# Designing a nanobody against Gp74

The target was Gp74 of Clostridium phage phiCTP1, possibly a single domain of it.

Target sequence: MANHTTLNKPRVQDNGHNHKPIGTRSEDISSAFERDVDKAFRELEKLLLSKHRDYGPRNIADAPGGAINGLRVRMHDKLARINNLVDNNKNPEHESLEDSFKDMANYAIIGLLVLRDKWDK

Starting nanobody, numbered sequentially along the chain: EVQLVESGGGLVQPGGSLRLSCTTSTSIFSDMAVGWYRQAPGKQRELVASIFYNGYIIYADSMKGRFTISRDNARNTVFLEMNNLTTEDTAVYYCNAFLDLDLLNGLQYWGQGTQVTVSS

The predicted pose of the binder on its target:
């Protein structure tokens, strides 16, 4: 699990740390899913910080109707584009759909930051 | 660059109706989400309705049922039909066009606003 300033809850009893038999890593099979989840969050974080550096916070902070309204307009638009990809391409291209989901996820994270008064101003 | 022109505002009696229009010459307009916002004196600008490029619509709860947004992409125009108006609807109404390019990056344009006044 990542280095932490707060106590993370144990994942599948990883608190006491298992003793591993010499020459085996079989106990990591269930953690493959956890590593895939971790990779997804790391990708989202990198993307969010990169885009925040490139474009700044004001498109959300100063959005018309307030920051939350700006986020829901963007998320509605993104969902409409996802629906168009699914409806007009019976097998939508993975890369385009994946990018849309990354943006949706990061807009949700930005929403949490706005609600907590932690979105950069 | 891109300019949005609102029209259709004016003075109307309570219970009356108005039709607002938002027009531009740019062809990218059909790809944009277009919304109407309003600002009454002393209040924050608030959403009235938005229509997205694929026809999906959101309304602020208080406008649902009285206001109808629609778009005519051939004329690069979005309409707001306002019915059953009350004095609470008195405000400057602004057209906003928005295109989300990627995370935190987009194009946004405002019109200069059109006054709607509902009074006896």
């Amino acid at each position: 699990m990542a280095n932490h300033t707060t106590l993370n809850k144990p994942r599948v009893q990883d608190n006491g740390h298992n003793h591993k038999p010499i020459g085996t890593r079989s106990e990591d099979i269930s953690s493959a899913f956890e590593r895939d989840v971790d990779k997804a969050f790391r990708e989202l974080e990198k993307l969010l910080l990169s885009k925040h550096r490139d474009y700044g916070p004001r498109n959300i902070a100063d959005a018309p109707g307030g920051a939350i309204n700006g986020l829901r307009v963007r998320m509605h638009d993104k969902l409409a584009r996802i629906n168009n990809l699914v409806d007009n391409n019976k097998n939508p291209e993975h890369e385009s759909l994946e990018d849309s989901f990354k943006d949706m996820a990061n807009y949700a994270i930005i929403g949490l930051l706005v609600l907590r008064d932690k979105w950069d101003k | 660059e891109v300019q949005l022109v609102e029209s259709g505002g004016g003075l109307v009696q309570p219970g009356g109706s108005l039709r607002l229009s938002c027009t531009t010459s740019t062809s990218i307009f059909s790809d944009m989400a277009v919304g109407w916002y309003r600002q009454a004196p002393g209040k924050q600008r608030e959403l009235v309705a938005s229509i997205f490029y694929n026809g999906y619509i959101i309304y602020a709860d208080s406008m649902k049922g009285r206001f109808t947004i629609s778009r005519d992409n051939a004329r690069n125009t979005v309409f707001l039909e306002m019915n059953n108006l009350t004095t609470e609807d008195t405000a400057v109404y602004y057209c906003n066009a928005f295109l989300d390019l990627d995370l935190l990056n987009g194009l946004q344009y405002w019109g200069q606003g059109t006054q709607v006044t509902v009074s006896s």

All structures and outcomes were computed rather than measured, with each effect resting on a structure prediction model's score for the interface.

## Design 1: positions 54 and 100

The binder received two replacements, asparagine 54 to aspartate in CDR2 and aspartate 100 to glutamine in CDR3. Asn54 had rested against the target's Ala80, while Asp100 had formed a salt bridge with its Lys78 and a hydrogen bond with its Tyr107.

The pair was superior to the starting nanobody by the score and became the template for further replacements. Asp54 stayed against Ala80. Gln100 gave up the salt bridge, kept the hydrogen bond and lay against the target's Arg74 and Tyr107. That added packing may have helped, but neither replacement was tested alone.

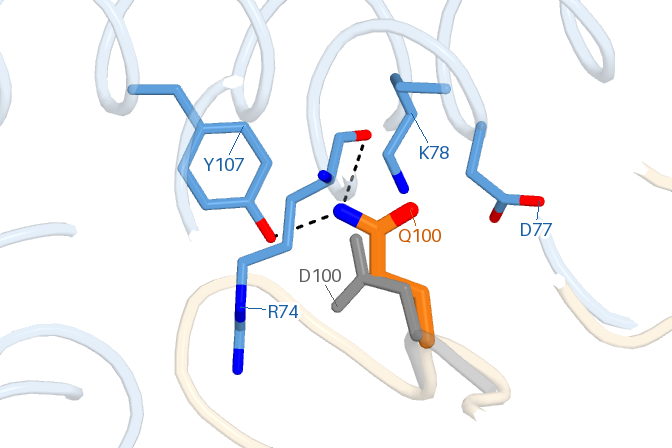
Aspartate 100 to glutamine near Arg74, Lys78 and Tyr107, with the old side chain gray, the new one orange and target residues blue. In every panel, a dashed line is a polar contact in that particular model; the discussion ignores those that don't recur across predictions.

## Design 2: position 53

In CDR2, tyrosine 53 was changed to serine. The tyrosine had covered the target's Ala80 and Arg81 and hydrogen-bonded to the Ala80 backbone.

The score was essentially unchanged, and the template stood. Ser53 only grazed the target's Asp77, suggesting that the ring's contacts had contributed little.

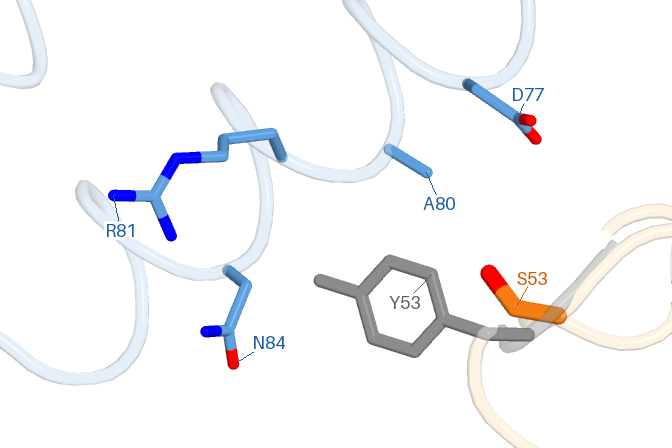
Tyrosine 53 to serine, beside the target's Asp77, Ala80 and Arg81.

## Design 3: position 58

Isoleucine 58 to leucine altered a CDR2 side chain that leaned on the target's Arg72.

By the model, binding was about as likely as before, so the template kept isoleucine. Leucine made the same contact, which apparently tolerated either branching pattern.

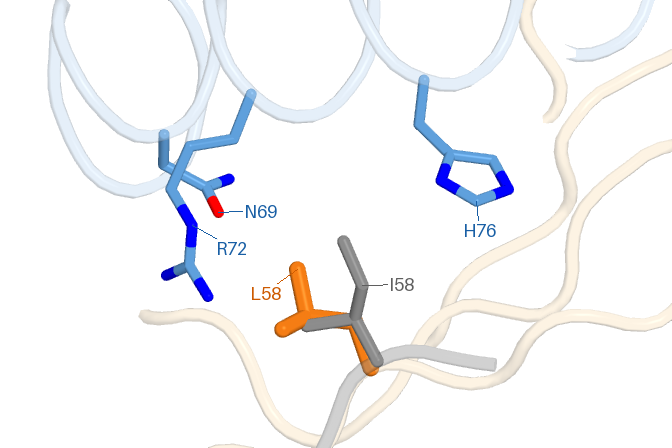
Isoleucine 58 to leucine, with the target's Asn69, Arg72 and His76.

## Design 4: position 103

The next replacement was leucine 103 to valine in CDR3. The leucine had nestled among the target's Leu48, Lys51, Asp103, Asn106 and Tyr107.

This design was inferior by the score and was dropped. Valine, one carbon shorter, no longer reached Leu48 or Asn106 and probably left the pocket underfilled.

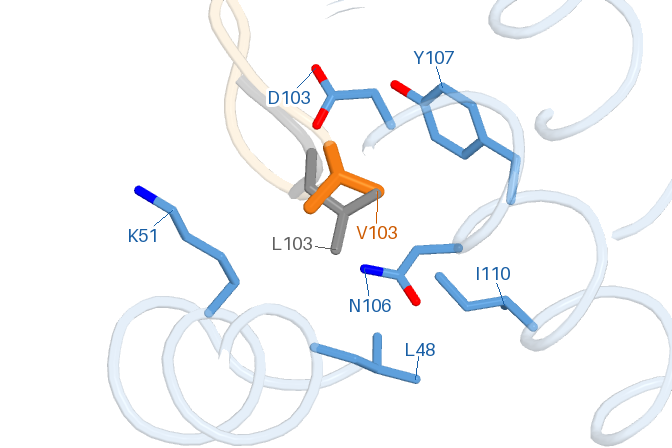
Leucine 103 to valine, among the target's Leu48, Lys51, Asn106 and Tyr107.

## Design 5: positions 102 and 104

Aspartate 102 to glutamine was combined with leucine 104 to phenylalanine, both in CDR3. Asp102 had formed a salt bridge with the target's Lys51. Leu104 had sat among the target's Lys51, His52, Tyr55, Ile60 and Trp119, its backbone hydrogen-bonded to Asn59.

The model rated this design far less likely to bind, and it was discarded. Gln102 lost the salt bridge. Phe104 added contacts with the target's Leu48 and Ile110, while the binder's Leu103 lost its hold on Leu48. The missing charge, crowding by the ring, or both could have been responsible.

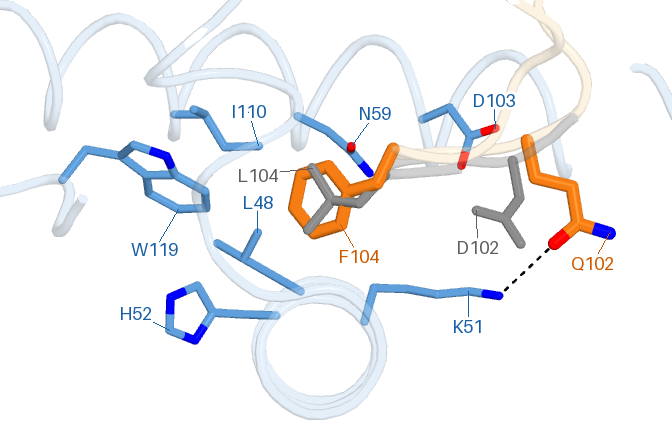
Leucine 104 to phenylalanine and aspartate 102 to glutamine, near the target's Leu48, Lys51 and Trp119.

## Design 6: positions 98 and 100

Here CDR3 carried phenylalanine 98 to leucine and glutamine 100 to glutamate. Both original residues had touched the target's Arg74, and Gln100 had also hydrogen-bonded to its Tyr107.

The result was level with the template by the score and was not adopted. Leu98 still met Arg74. Glu100 kept the hydrogen bond and formed a salt bridge with the target's Lys78, but lay close to its Asp77 and Asp103, so attraction and repulsion may have cancelled.

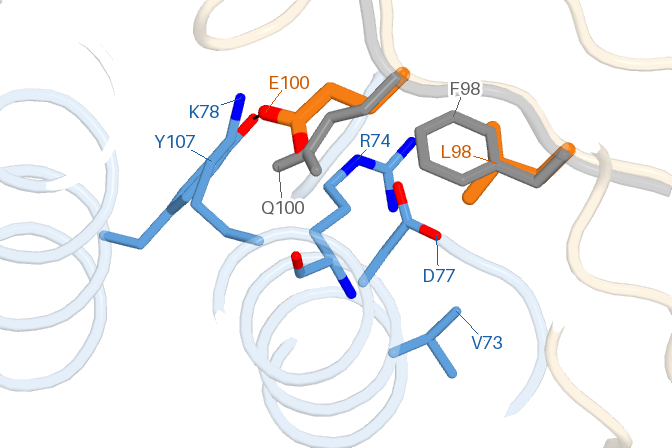
Glutamine 100 to glutamate and phenylalanine 98 to leucine, near the target's Arg74, Asp77 and Lys78.

## Design 7: positions 52 and 53

CDR2 received phenylalanine 52 to aspartate and tyrosine 53 to arginine. Phe52 had lain against the target's Val73 and His76, and Tyr53 against its Ala80 and Arg81.

By the score, the design was far inferior, and the template remained. Arg53 formed a salt bridge with the target's Asp77, but Asp52 scarcely reached the helix. Since Tyr53 had been dispensable in design 2, the loss of hydrophobic packing at 52 was the likelier cause, though arginine may have added a cost.

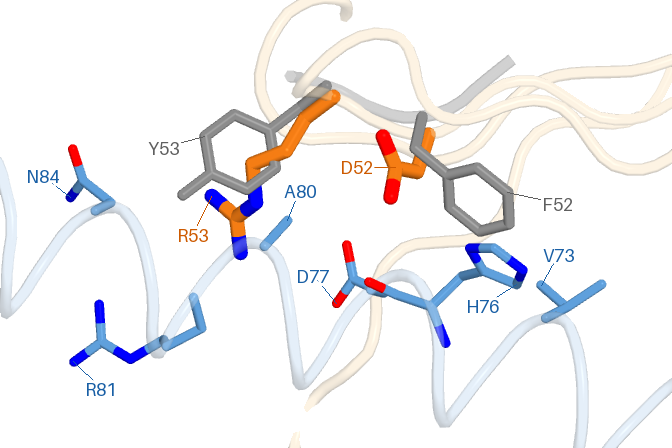
Tyrosine 53 to arginine and phenylalanine 52 to aspartate, beside the target's Val73, His76 and Asp77.

## Design 8: positions 52 and 102

Phenylalanine 52 to histidine was paired with aspartate 102 to valine. The original residues had supplied packing against the target's Val73 and His76 and the salt bridge to its Lys51, respectively.

Binding became far less likely, by the model, and neither replacement was kept. The binder could not be placed reliably, leaving no contacts to interpret. A more polar ring and a lost charge were both plausible causes.

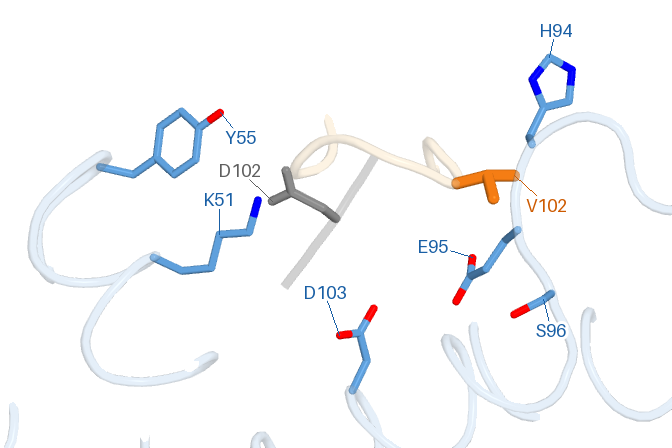
Aspartate 102 to valine, with the variant laid onto the earlier pose near the target's Lys51 and Tyr55.

## Design 9: positions 52 and 104

This design joined phenylalanine 52 to leucine with leucine 104 to phenylalanine. Phe52 had touched the target's Val73 and His76, and Leu104 had occupied the pocket lined by its Tyr55, Ile60 and Trp119.

It proved far inferior by the score and was set aside. Leu52 kept both contacts, whereas Phe104 gained the target's Leu48 and Ile110 but lost Ile60. Together with design 5, this suggested that the ring fitted poorly, although it was never tested alone.

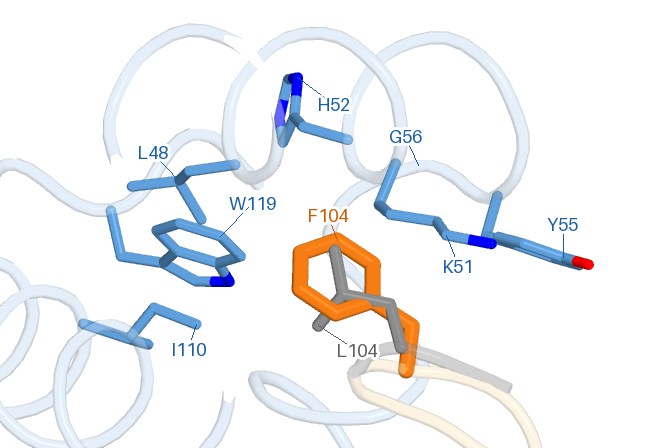
Leucine 104 to phenylalanine, among the target's Leu48, Tyr55, Ile110 and Trp119.

## Design 10: position 106

Glycine 106 to glutamate put a side chain at a CDR3 position that had made no consistent contact with the target.

The design was more likely to bind, by the model, and became the template. Glu106 hydrogen-bonded to the target's Asn59 and formed a salt bridge with its Arg74, while the binder's Gln100 gained a hydrogen bond to the target's Asp77. The carboxylate probably helped by engaging two polar partners without displacing an existing side chain.

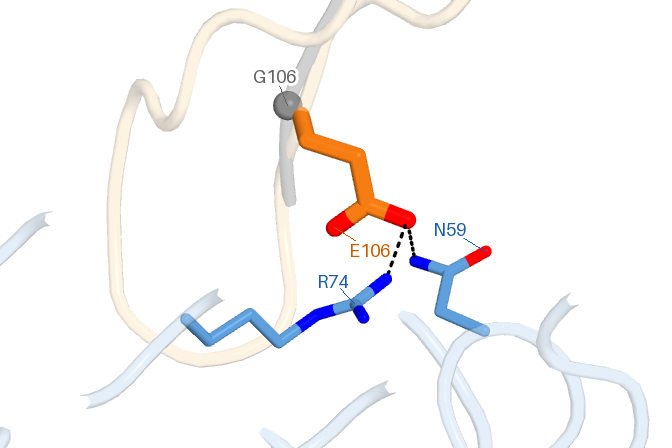
Glycine 106 to glutamate, with the target's Asn59 and Arg74.

## Design 11: position 104

The sole replacement was leucine 104 to isoleucine. The binder's leucine had touched the target's Lys51, His52, Tyr55, Ile60, Ile110 and Trp119, with backbone hydrogen bonds to Asn59 and Tyr107.

The score marked this design as far inferior, so leucine stayed. The model found no dependable binding pose. Isoleucine matches leucine in size but branches nearer the backbone, so the pocket or the loop conformation probably demanded leucine's shape.

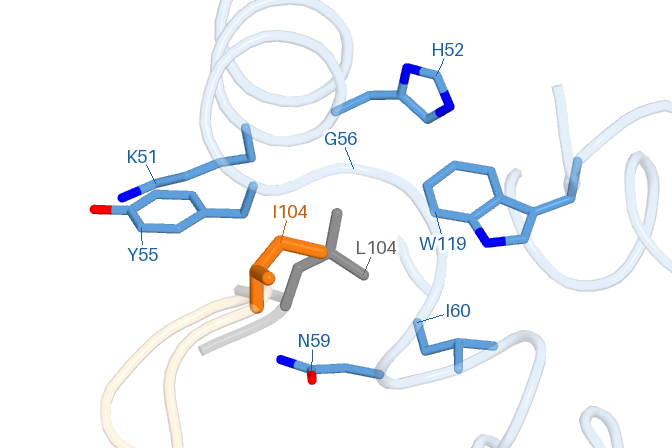
Leucine 104 to isoleucine, near the target's His52, Tyr55, Ile60 and Trp119.

## Design 12: positions 31 and 103

Aspartate 31 to serine in CDR1 accompanied leucine 103 to isoleucine. Asp31 had no lasting target contact, whereas Leu103 had filled the pocket beside the target's Leu48 and Tyr107.

The model judged the pair less likely to bind, and it was not retained. Ser31 remained unengaged, and Ile103 lost Leu48, as valine had. That shared loss pointed to position 103 without proving it responsible.

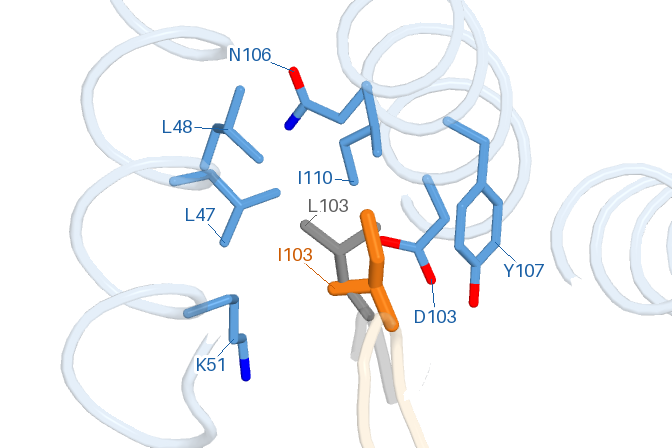
Leucine 103 to isoleucine, among the target's Leu48, Lys51 and Tyr107.

## Design 13: positions 102 and 103

Two aromatic residues entered CDR3, through aspartate 102 to tyrosine and leucine 103 to phenylalanine. Asp102 had paired with the target's Lys51, and Leu103 had packed against that lysine and the target's Leu48 and Tyr107.

The outcome was far inferior by the score, leaving the template in place. Tyr102 moved to the target's Ser96, Asp99 and Ser100, and Phe103 to its Leu47 and Asp99. The loop apparently could not seat both rings in its former position, and the salt bridge was gone.

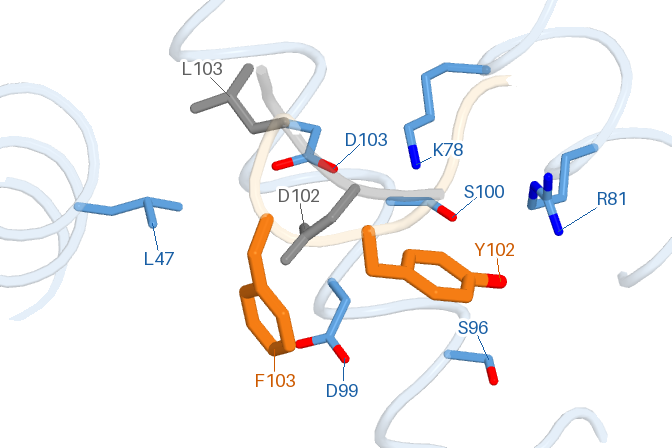
Leucine 103 to phenylalanine and aspartate 102 to tyrosine, with the old binder laid onto the new pose near the target's Leu47, Ser96 and Asp99.

## Design 14: positions 53 and 98

Tyrosine 53 to serine was now combined with phenylalanine 98 to leucine. Tyr53 had hydrogen-bonded to the backbone of the target's Ala80 and Arg81, and Phe98 had rested on its Val73 and Arg74.

Superior by the score, this design became the template. Ser53 hydrogen-bonded to the target's Asn84, and Leu98 made only glancing contacts. The binder's Phe52, Asp54 and Arg45 gained contacts with the target's Asp77, Asn83 and Gly65, respectively. Smaller side chains may have let the binder settle closer. Both replacements had appeared in neutral designs, so the benefit seemed to depend on their combination or on Glu106.

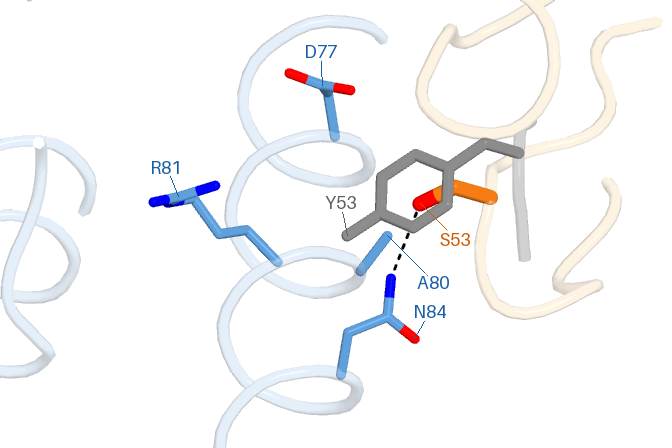
Tyrosine 53 to serine, beside the target's Ala80, Arg81 and Asn84.

## Design 15: position 31

Aspartate 31 to glutamate lengthened a CDR1 side chain that only brushed the target's Asp77.

The model saw no real change in the likelihood of binding, and aspartate was kept. Glu31 was equally peripheral, so its extra length apparently offered nothing.

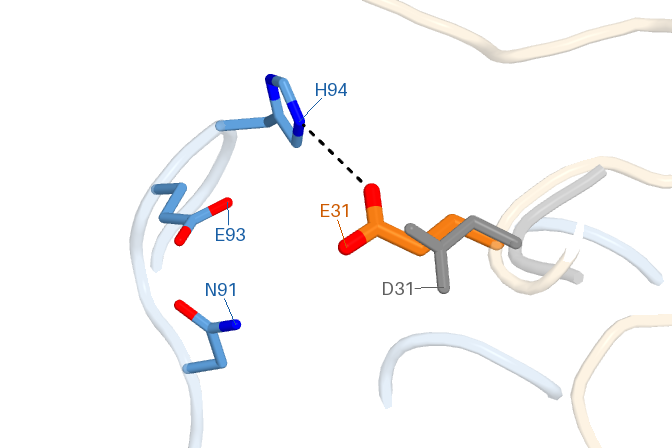
Aspartate 31 to glutamate, with the target's Asn91, Glu93 and His94.

## Design 16: position 58

Isoleucine 58 to leucine was tried on the current template, where the isoleucine touched the target's Arg72 and His76.

The two were comparable by the score, and the template was unchanged. Leu58 kept Arg72 but lost His76, a contact that seemed to matter little.

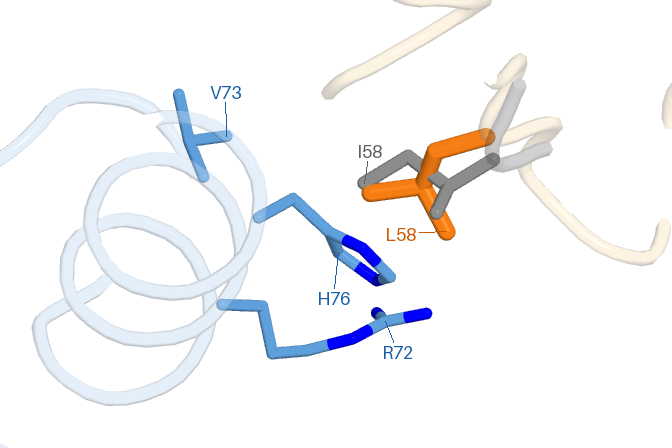
Isoleucine 58 to leucine, near the target's Arg72, Val73 and His76.

## Design 17: positions 58 and 103

The replacements were isoleucine 58 to aspartate and leucine 103 to isoleucine. Ile58 had leaned on the target's Arg72 and His76, and Leu103 had reached into the pocket containing its Leu48.

This combination was far less likely to bind, by the model, and was abandoned. Asp58 traded its packing for a salt bridge with Arg72, and Ile103 again missed Leu48. The drop exceeded that of design 12, hinting that the salt bridge did not repay the lost hydrophobic contact.

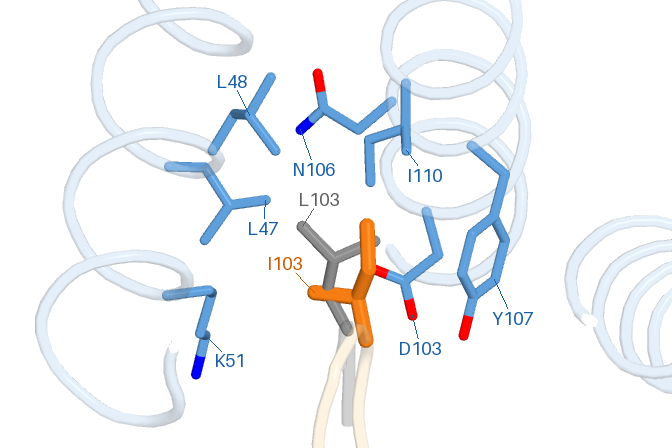
Leucine 103 to isoleucine, with the target's Leu48, Asn106 and Tyr107.

## Design 18: position 31

Aspartate 31 to arginine reversed the charge of the CDR1 residue that skimmed the target's Asp77.

By the score, the design was inferior, and the template held. Arg31 formed no salt bridge, and several contacts gained in design 14 disappeared. Its own slight contact did not explain the decline.

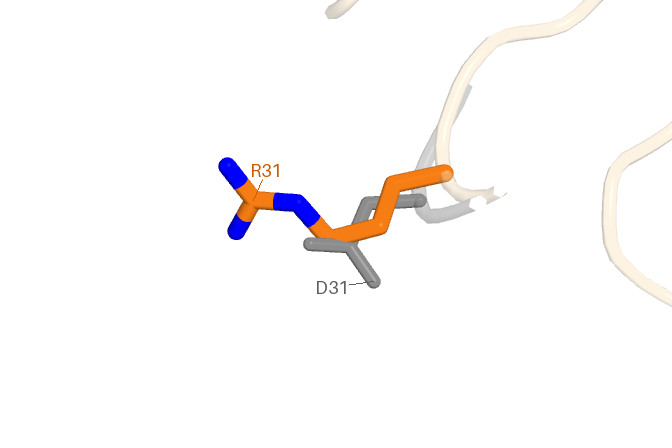
Aspartate 31 to arginine, with no target residue close enough to be drawn.

## What the predictions favored

Design 14 was the best overall and far superior to the start by the score. It carried Ser53, Asp54, Leu98, Gln100 and Glu106.

Final nanobody: EVQLVESGGGLVQPGGSLRLSCTTSTSIFSDMAVGWYRQAPGKQRELVASIFSDGYIIYADSMKGRFTISRDNARNTVFLEMNNLTTEDTAVYYCNALLQLDLLNELQYWGQGTQVTVSS

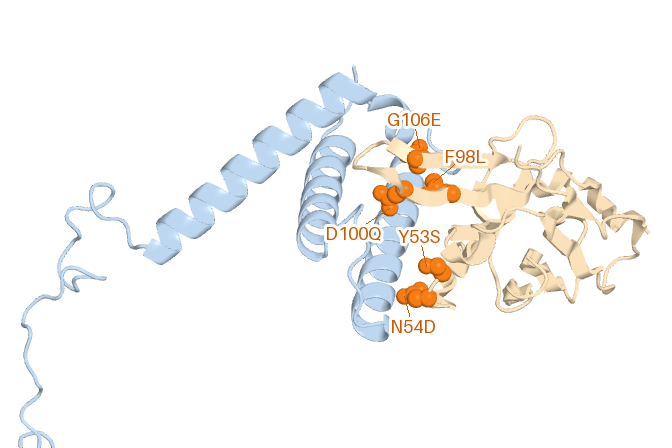
The final complex, with the target pale blue, the binder pale orange and side chains that differ from the start as orange spheres.

The predictions favored leucine at binder positions 103 and 104, filling adjoining pockets around the target's Leu48, Tyr55, Tyr107 and Trp119. Polar CDR3 residues flanked them: Asp102 paired with the target's Lys51, Glu106 with its Asn59 and Arg74, and Gln100 with its Asp77 and Tyr107.

In CDR2, the model preferred phenylalanine at 52, against the target's Val73 and His76, and accepted isoleucine or leucine at 58. Ser53 and Asp54 reached the target's Asn84 and Asn83, while Leu98 sufficed in CDR3, although the benefit of each appeared only in paired replacements.

The predictions argued against beta-branched or aromatic residues at binder positions 103 and 104, and against arginine at 31. Every design that replaced Phe52 or Asp102 also scored far lower, though always with a second replacement. New salt bridges were favored where they added to existing packing, and not where they came at its expense.